# Substitutions in a nanobody against a pyridoxamine 5'-phosphate oxidase domain protein

How can a binder cover a greasy patch that is ringed with charges? This site on a bacterial pyridoxamine 5'-phosphate oxidase N-terminal domain-containing protein posed that problem, with isoleucines lying among basic side chains, an acidic loop and an accessible β-strand. All structures and effects described here came from computational assessment of the interface, not from experiment.

Target sequence: MAKIVSDNLLVRIAKKGEVKIIDLGKLFNDNPNRVISVMGTVNEDGSPNTAPISLFYAPEDKTIIAGMVKTSQTVANIKRDGRLIIEVLYEGDIGFGISGQGKIIKAPLDCSDATLAVKIEVSGVKRDTSPAQIITSGPKSTLRSEKAGEYEKSVLNEIRNS

Starting nanobody: EVQLVESGGGLVQAGGFLRLSCELRGSTLSSYSVAWFRQAPGKEREFVAGMTIILSYAEFVKGRFTISRDNAKSTVYLQMSSLKPEDTAIYFCARPRYSTDDYEAEEMDYWGRGTQVTVSS

Co-folded model of the target and the binder:
């Protein structure tokens, strides 16, 4: 069972006579729309749901603001039950599960009728790396169009200013 | 060809400060781990600090050293403070084959030549 290593995004870990420090909020903020993570939410029947999410901003250590498509199953689940987890996989042997409680804080965004903002209060962070394998990269993507890039930039800009 | 070039070593009194630099030449710094090791006379190389997105420090550092990077200059720094005579060693920067926060001397692909740090009492 993975052990909780922090109750916020600034993570300190003692391991093998070392102290390790990672700021997961800074990871999101310094790599806008490039930390493609898997968000888990709870379906009405209690079964798990997952979806890729990448539009994050972390204004401080216990808070993540995420932009999401308002018609998604993820949003429907959060409206009913705010429990969620974000699994972050990234280069440099990064594997972390961020647990939290989500709440819709703006719907729709000014920049998009189809998009809303979810505020996530972080409750715990666990490290999910394997003793046998090093994670050498996370998911990568490319834009479908130049207009898609403008949309994502506008969402990121709005959530950073909320 | 990849090269690691350390600088900034010298003689300093106990309690003093020193900043070591490790310039990466022949490659970019962005996604790679860089670590500092040290070797005192008669001892094996030991891990001091390492940097990816995760900052790692040997327990003996006890908050006295800070690792940082400047990607535009392809340089990693070790800011050393509250120096003790026990910190006297040759300090080496090194790069592992994979970007990871586990630092073993045997896992390093590239080593610098080292820079001497001497702390007088």
């Amino acid at each position: 069972m993975a052990k909780i290593v922090s109750d916020n995004l600034l993570v300190r870990i003692a391991k093998k006579g070392e102290v390790k420090i990672i700021d997961l909020g800074k990871l999101f903020n310094d790599n806008p729309n490039r930390v493609i993570s898997v968000m888990g939410t709870v379906n009405e029947d209690g079964s798990p749901n997952t979806a890729p999410i990448s539009l994050f901003y972390a204004p401080e250590d216990k808070t993540i603001i995420a932009g999401m498509v308002k018609t998604s199953q993820t949003v429907a689940n959060i409206k009913r039950d705010g429990r969620l987890i974000i699994e972050v996989l990234y280069e440099g042997d990064i594997g972390f599960g961020i647990s939290g409680q989500g709440k819709i804080i703006k719907a729709p965004l000014d920049c998009s009728d189809a998009t809303l903002a979810v505020k996530i209060e972080v409750s715990g962070v666990k490290r999910d790396t394997s003793p046998a394998q090093i994670i050498t990269s996370g998911p990568k993507s490319t834009l479908r169009s130049e207009k898609a890039g403008e949309y994502e930039k506008s969402v990121l800009n709005e959530i950073r200013n909320s | 060809e990849v090269q690691l070039v350390e600088s900034g070593g010298g003689l300093v009194q106990a309690g003093g400060f020193l900043r070591l630099s490790c310039e990466l030449r022949g490659s970019t710094l962005s996604s790679y781990s860089v670590a500092w090791f040290r070797q005192a006379p008669g001892k094996e190389r030991e891990f001091v600090a390492g940097m990816t997105i995760i900052l790692s420090y040997a327990e003996f550092v006890k908050g006295r050293f800070t690792i940082s990077r400047d990607n535009a200059k392809s340089t990693v720094y070790l800011q050393m403070s509250s120096l003790k005579p026990e910190d006297t060693a040759i300090y080496f920067c090194a790069r592992p084959r994979y970007s990871t926060d586990d630092y073993e001397a045997e896992e390093m692909d590239y080593w610098g030549r080292g820079t001497q740090v001497t702390v007088s009492s």

Numbering runs sequentially along each chain and follows no antibody scheme. In the starting model, the binder's CDR2 lay along the target strand, with L55, Y57 and E59 making backbone hydrogen bonds to target I21, V19 and G17, respectively. Binder I53 and I54 covered hydrophobic side chains, while D101 in CDR3 formed salt bridges with target K20 and R127.

Each step altered the current lead, initially the starting nanobody, and was compared with it. All substitutions were in the binder.

## Step 1: L55E and T100V

This pair was predicted to diminish binding sharply and was discarded. L55 in CDR2 had bonded to the backbone of target I21, and T100 in CDR3 had rested against target I134. The variant could not be placed reliably. Glutamate favors β-structure less than leucine and may have disturbed the pairing, but neither substitution was tested alone.

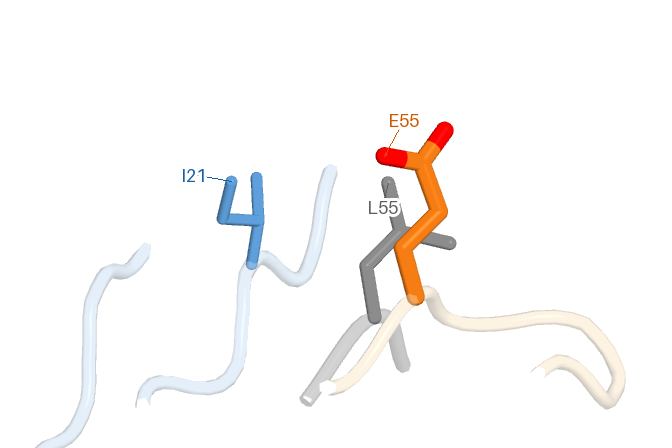
L55E near target I21, with the old side chain in gray, the new one in orange and target residues in blue. Only one of the repeated predictions is pictured each time, with dashes for its possible hydrogen bonds; the text goes by what most predictions agree on, which may be fewer bonds.

## Step 2: I54Y and D102E

A large reduction in affinity was expected from these two, so the lead stood. I54 had nestled against target K20, I22 and I94, while D102 had formed a salt bridge with target K15. No dependable complex emerged to show whether the bulkier ring or the longer acid was responsible.

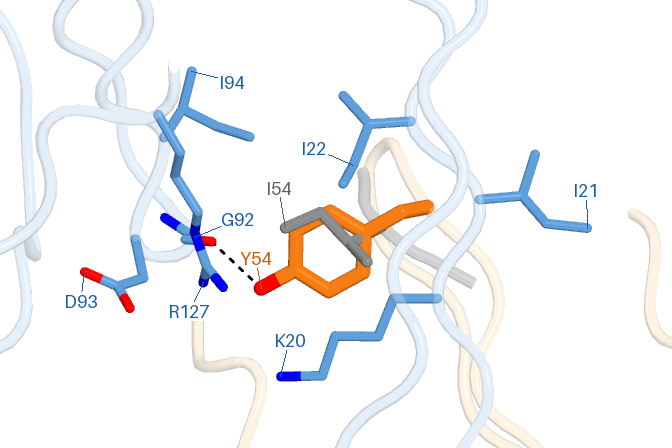
I54Y with target K20, I22, I94 and R127.

## Step 3: T52N and S56T

Together, these CDR2 substitutions were predicted to boost binding, and the variant became the current lead. N52 sat against target G92, which threonine had only grazed. S56 had hydrogen-bonded to target K20; T56 kept a hydroxyl and added a methyl group, making nonpolar contact with target E18 and K20. Threonine's preference for β-strands may also have helped. The gain came despite looser contact of framework F47 with target E18 and of T100 with target I134.

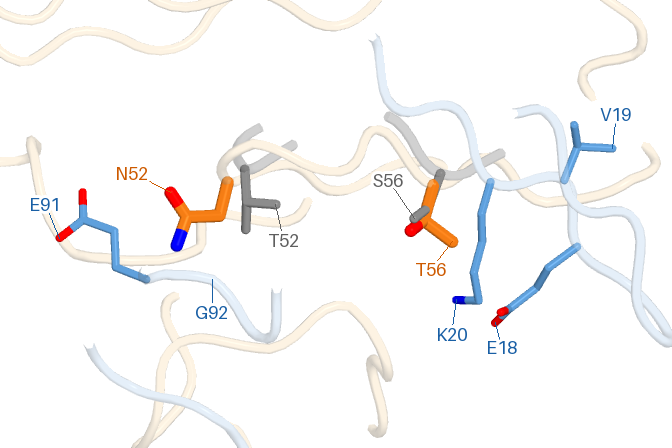
S56T and T52N with target E18, K20 and G92.

## Step 4: Y57P, S99L, T100K and D102E

This set was expected to reduce affinity severely and was dropped. Y57 had paired with the backbone of target V19 and leaned on target I21, whereas the three CDR3 residues had made only light contacts. The variant had no credible binding mode. Proline lacks an amide hydrogen and fits poorly within strands, making it a plausible but unproven cause.

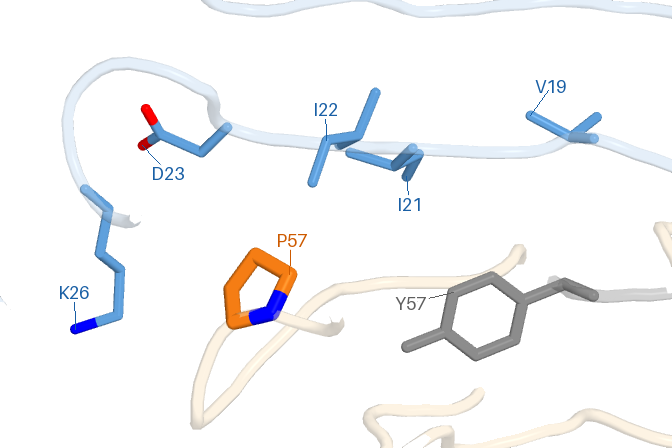
Y57P overlaid on the earlier design's pose, near target V19 and I21.

## Step 5: L55K, S99R and D101I

These three were predicted to diminish binding and were not kept. R99, replacing a serine that had skimmed the target, gained a salt bridge to target E91. I101 contacted target I22, I94, F96 and R127, but gave up the aspartate's salt bridges to target K20 and R127. K55 lost the backbone bond to target I21, and the whole binder shifted. The new contacts apparently did not repay the lost polar anchors.

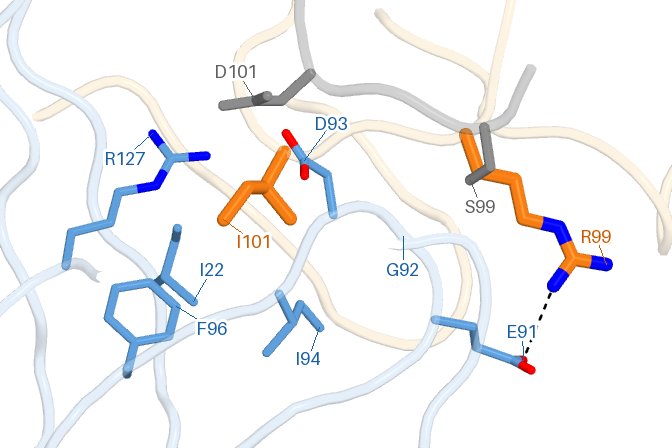
D101I and S99R with target I22, E91, I94, F96 and R127.

## Step 6: S31T, N52S, S99N and D102Y

Affinity was expected to be enhanced by this group, which gave the next lead. Position 31 in CDR1 lost its faint contact with target E91, and S52 no longer reached target G92. N99 stayed peripheral. Y102 brushed target D93, R127 and T129, where aspartate had brushed target K20. Removing a negative charge near the acidic loop may have helped, though these sparse contacts did not explain the gain.

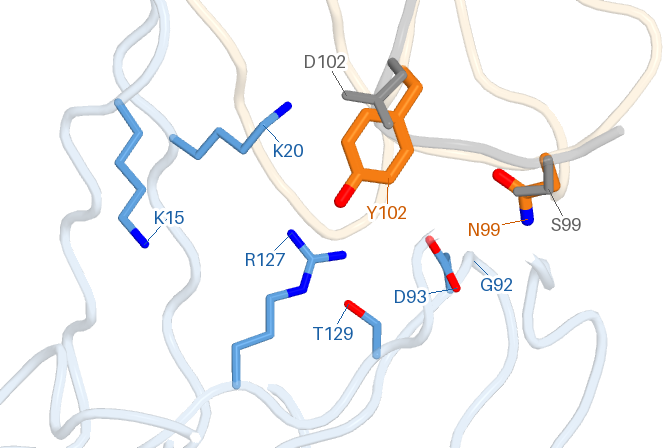
S99N and D102Y with target K20, G92, D93, R127 and T129.

## Step 7: L55K, T56I and Y98K

The combination was predicted to diminish binding greatly, leaving the lead unchanged. Isoleucine removed the hydroxyl with which T56 had bonded to target K20, and lysine replaced the Y98 ring that had rested on target I134. No trustworthy pose was found. L55K had still allowed a shifted complex in step 5, which cast some suspicion on its partners here.

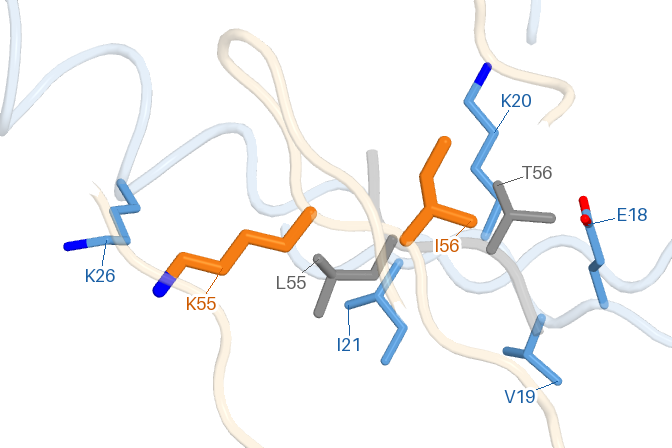
T56I and L55K with target E18, K20 and I21.

## Step 8: S52T, Y102D and D109A

These substitutions were expected to reduce affinity and were set aside. T52 just reached target G92, D102 returned to a glancing contact with target K20, and position 109 in CDR3 had no lasting contact in either form. Elsewhere, T31 gained a hydrogen bond to target E91, but I53 slipped off target L27. The result fitted a preference for tyrosine over aspartate at 102, without isolating it.

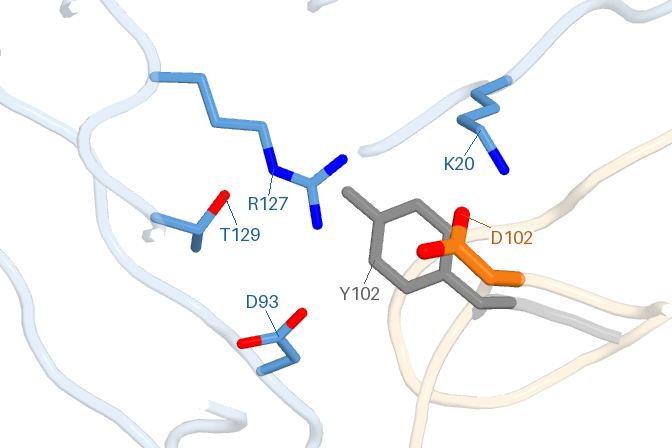
Y102D with target K20, D93, R127 and T129.

## Step 9: Y57M, A58Y and T100Y

A steep predicted drop in binding ruled out this trio. Y57 had paired with target V19, while A58 had lain close to target G17 and E18, and T100 close to target G92, D93 and I134. Two large rings in place of small residues may have crowded the interface, but the model was too uncertain to show it.

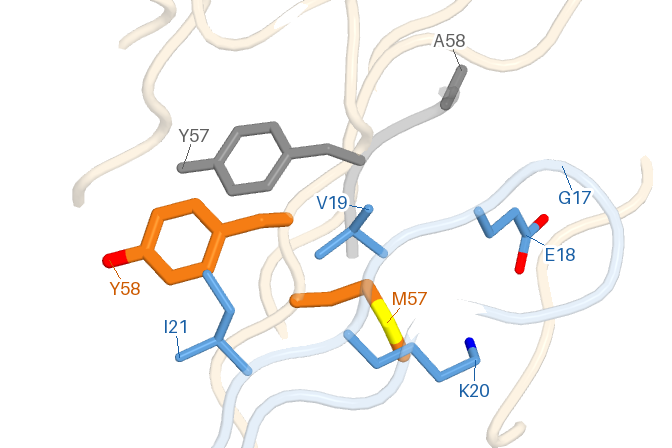
Y57M and A58Y overlaid on the earlier design's pose, beside target G17 through I21.

## Step 10: T31N, Y57F and E59N

This trio was predicted to boost binding and was carried forward as the current lead. N59 kept glutamate's backbone bond and contact with target G17, and added a hydrogen bond to the backbone of target E18. A neutral amide plausibly suited that acidic neighbor better. F57 remained paired with target V19 but lost tyrosine's contact with target I21. N31 lightly met target E91, and F47 settled back against target E18.

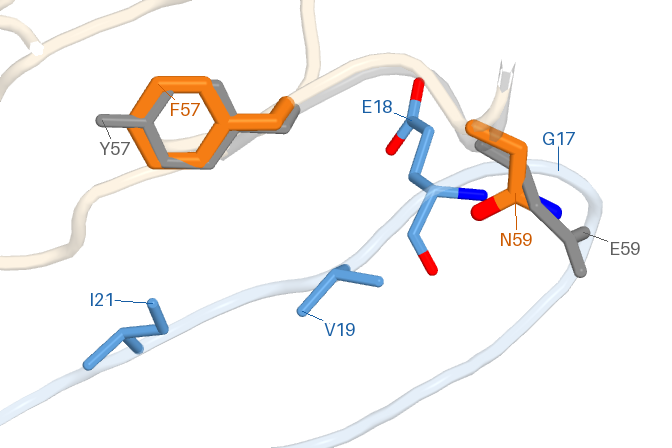
Y57F and E59N with target G17, E18, V19 and I21.

## Step 11: I54L, T56I and T100S

Although these looked conservative, they were expected to reduce affinity drastically and were rejected. Leucine changed the branching of the side chain that had fitted against target K20, I22 and I94. Serine removed a methyl group near target I134, and I56 again lacked a hydroxyl for target K20. As with the previous T56I variant, no convincing complex formed.

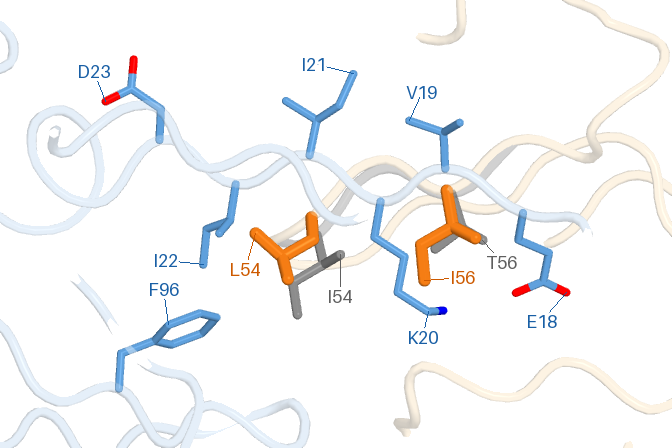
I54L and T56I overlaid on the earlier design's pose, near target E18, K20 and I22.

## Step 12: N31T, F57Y and N99S

Restoring these earlier residues was predicted to diminish binding, so the lead was retained. Y57 regained contact with target I21, Y98 picked up target T136, and positions 31 and 99 stayed marginal. The contacts did not account for the loss. Since N59 was still present, at least one of N31, F57 and N99 seemed to contribute in its own right.

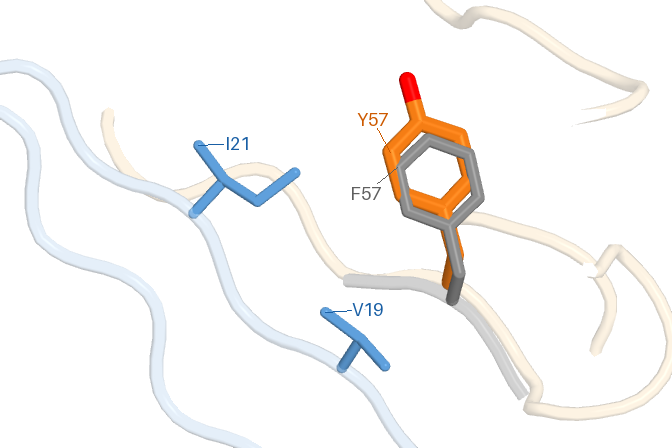
F57Y with target V19 and I21.

## Step 13: I54Y, T100P and Y102K

A heavy loss of affinity was expected for this variant, and it was not adopted. Y54 kept isoleucine's contacts and added hydrogen bonds to target R127 and the backbone of target D93. However, CDR3 rearranged: P100 and Y98 lost target I134, K102 moved against target E18, and D101 exchanged its salt bridge with target K20 for one with target K15. That disruption probably outweighed the extra hydrogen bonds.

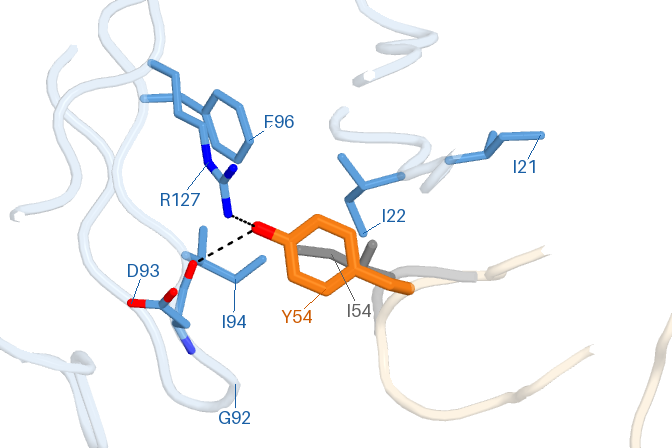
I54Y with target I22, D93, I94 and R127.

## Step 14: I53G and D101E

The pair was predicted to diminish binding markedly and went no further. I53 had contacted target I22, L27, Y90 and I94, a cluster that glycine had no side chain to cover. E101 preserved the charge that had engaged target K20 and R127, but extended its reach. With no reliable pose, lost hydrophobic burial was only the likelier explanation.

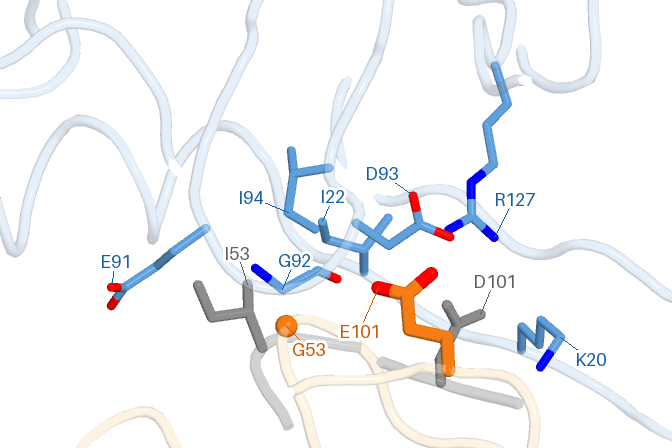
D101E and I53G overlaid on the earlier design's pose, with target K20, I22, I94 and R127.

## Step 15: F57P and T100K

These two were expected to reduce affinity greatly, and the lead stayed in place. Proline again interrupted the segment paired with target V19, while lysine put a long, charged chain where threonine had met target I134. The binder could not be positioned with confidence. The same two residues had appeared together in step 4, so their effects remained entangled.

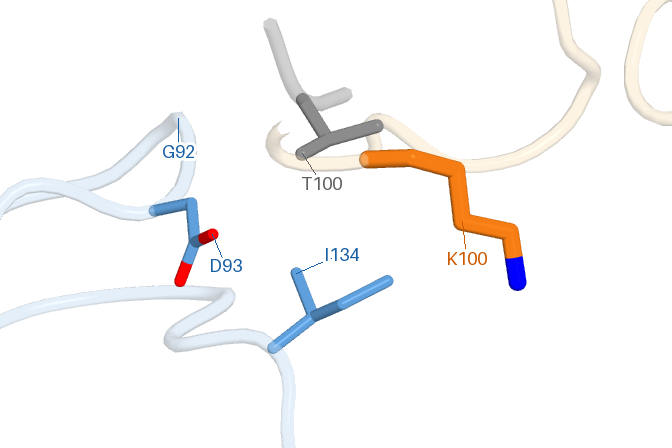
T100K overlaid on the earlier design's pose, near target G92, D93 and I134.

## Step 16: L55I and T56D

Binding was predicted to diminish substantially with this CDR2 pair, which was abandoned. I55 introduced β-branching at the residue paired with target I21. D56 might have attracted target K20, but it also placed an acid beside target E18 and favored strands less than threonine. No well-defined complex was available to check either idea.

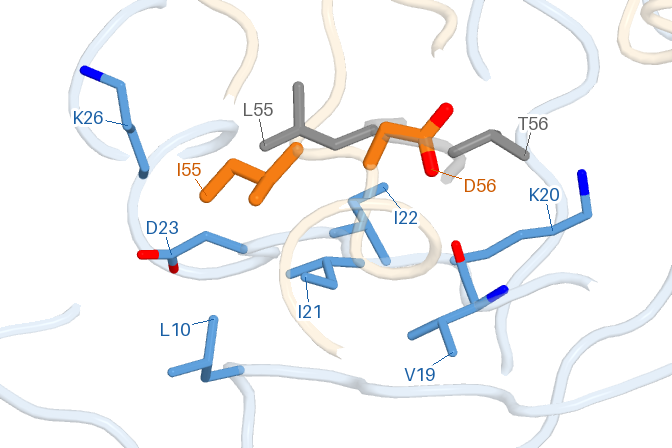
T56D and L55I overlaid on the earlier design's pose, with target V19, K20 and I21.

## Step 17: T56K, T100K and D101Q

This set was expected to reduce affinity steeply and was also discarded. K56 put a positive charge where threonine had bonded to target K20, and Q101 neutralized that lysine's salt-bridge partner. K100 replaced the threonine against target I134. The pose was unresolved, but an electrostatic mismatch around target K20 and R127 was a reasonable inference.

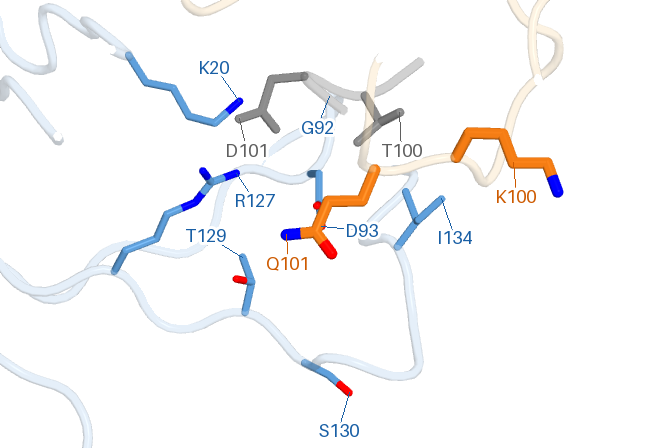
D101Q and T100K overlaid on the earlier design's pose, with target K20, R127 and I134.

## Step 18: T56A, A58V, Y98D and Y102D

These four were predicted to diminish binding severely, and the lead held. A56 lacked the hydroxyl for target K20, and V58 added bulk near target G17 and E18. Aspartates replaced the rings that had lain against target I134 and near target D93. Any of these could have contributed, since no plausible pose could be assigned.

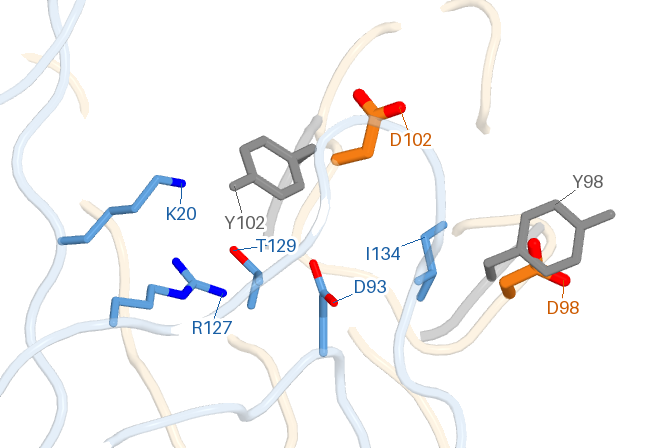
Y102D and Y98D overlaid on the earlier design's pose, with target D93, R127 and I134.

## The overall best design and what the target favored

The lead from step 10 was the best overall, with a confidently modelled interface and far stronger predicted binding than the start. It carried S31N, T52S, S56T, Y57F, E59N, S99N and D102Y.

Final nanobody: EVQLVESGGGLVQAGGFLRLSCELRGSTLSNYSVAWFRQAPGKEREFVAGMSIILTFANFVKGRFTISRDNAKSTVYLQMSSLKPEDTAIYFCARPRYNTDYYEAEEMDYWGRGTQVTVSS

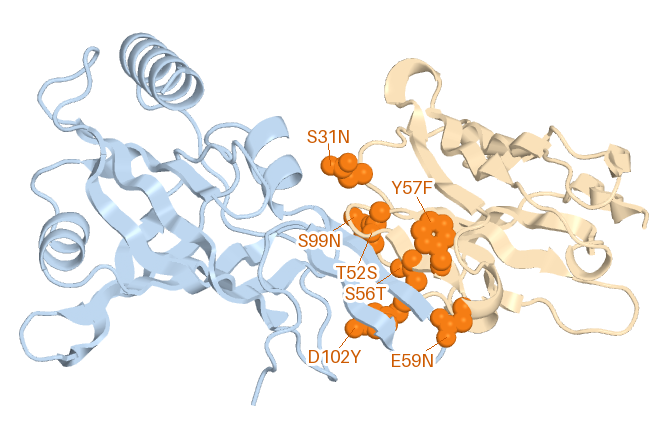
The whole final complex, with the target pale blue, the binder pale orange and side chains that differ from the start as orange spheres.

Substitutions always came in groups, so preferences at single positions remained inferences. The predictions favored a CDR2 that paired with the target strand through the backbones of L55, F57 and N59. They also favored branched hydrophobic residues, I53 and I54, over the patch around target I22 and I94. Threonine's small, hydroxyl-bearing side chain suited position 56 beside target K20, and a neutral amide suited 59 beside target E18.

In CDR3, the favored arrangement had a short acid, D101, bridging target K20 and R127, with Y98 and T100 against target I134 and an uncharged residue at 102 near target D93.

The predictions argued against proline or added charge at binder positions 55 to 57, stripping the side chain from 53, and replacing T100 or D101. New contacts did not rescue variants that gave up the strand pairing or the salt bridge to target K20.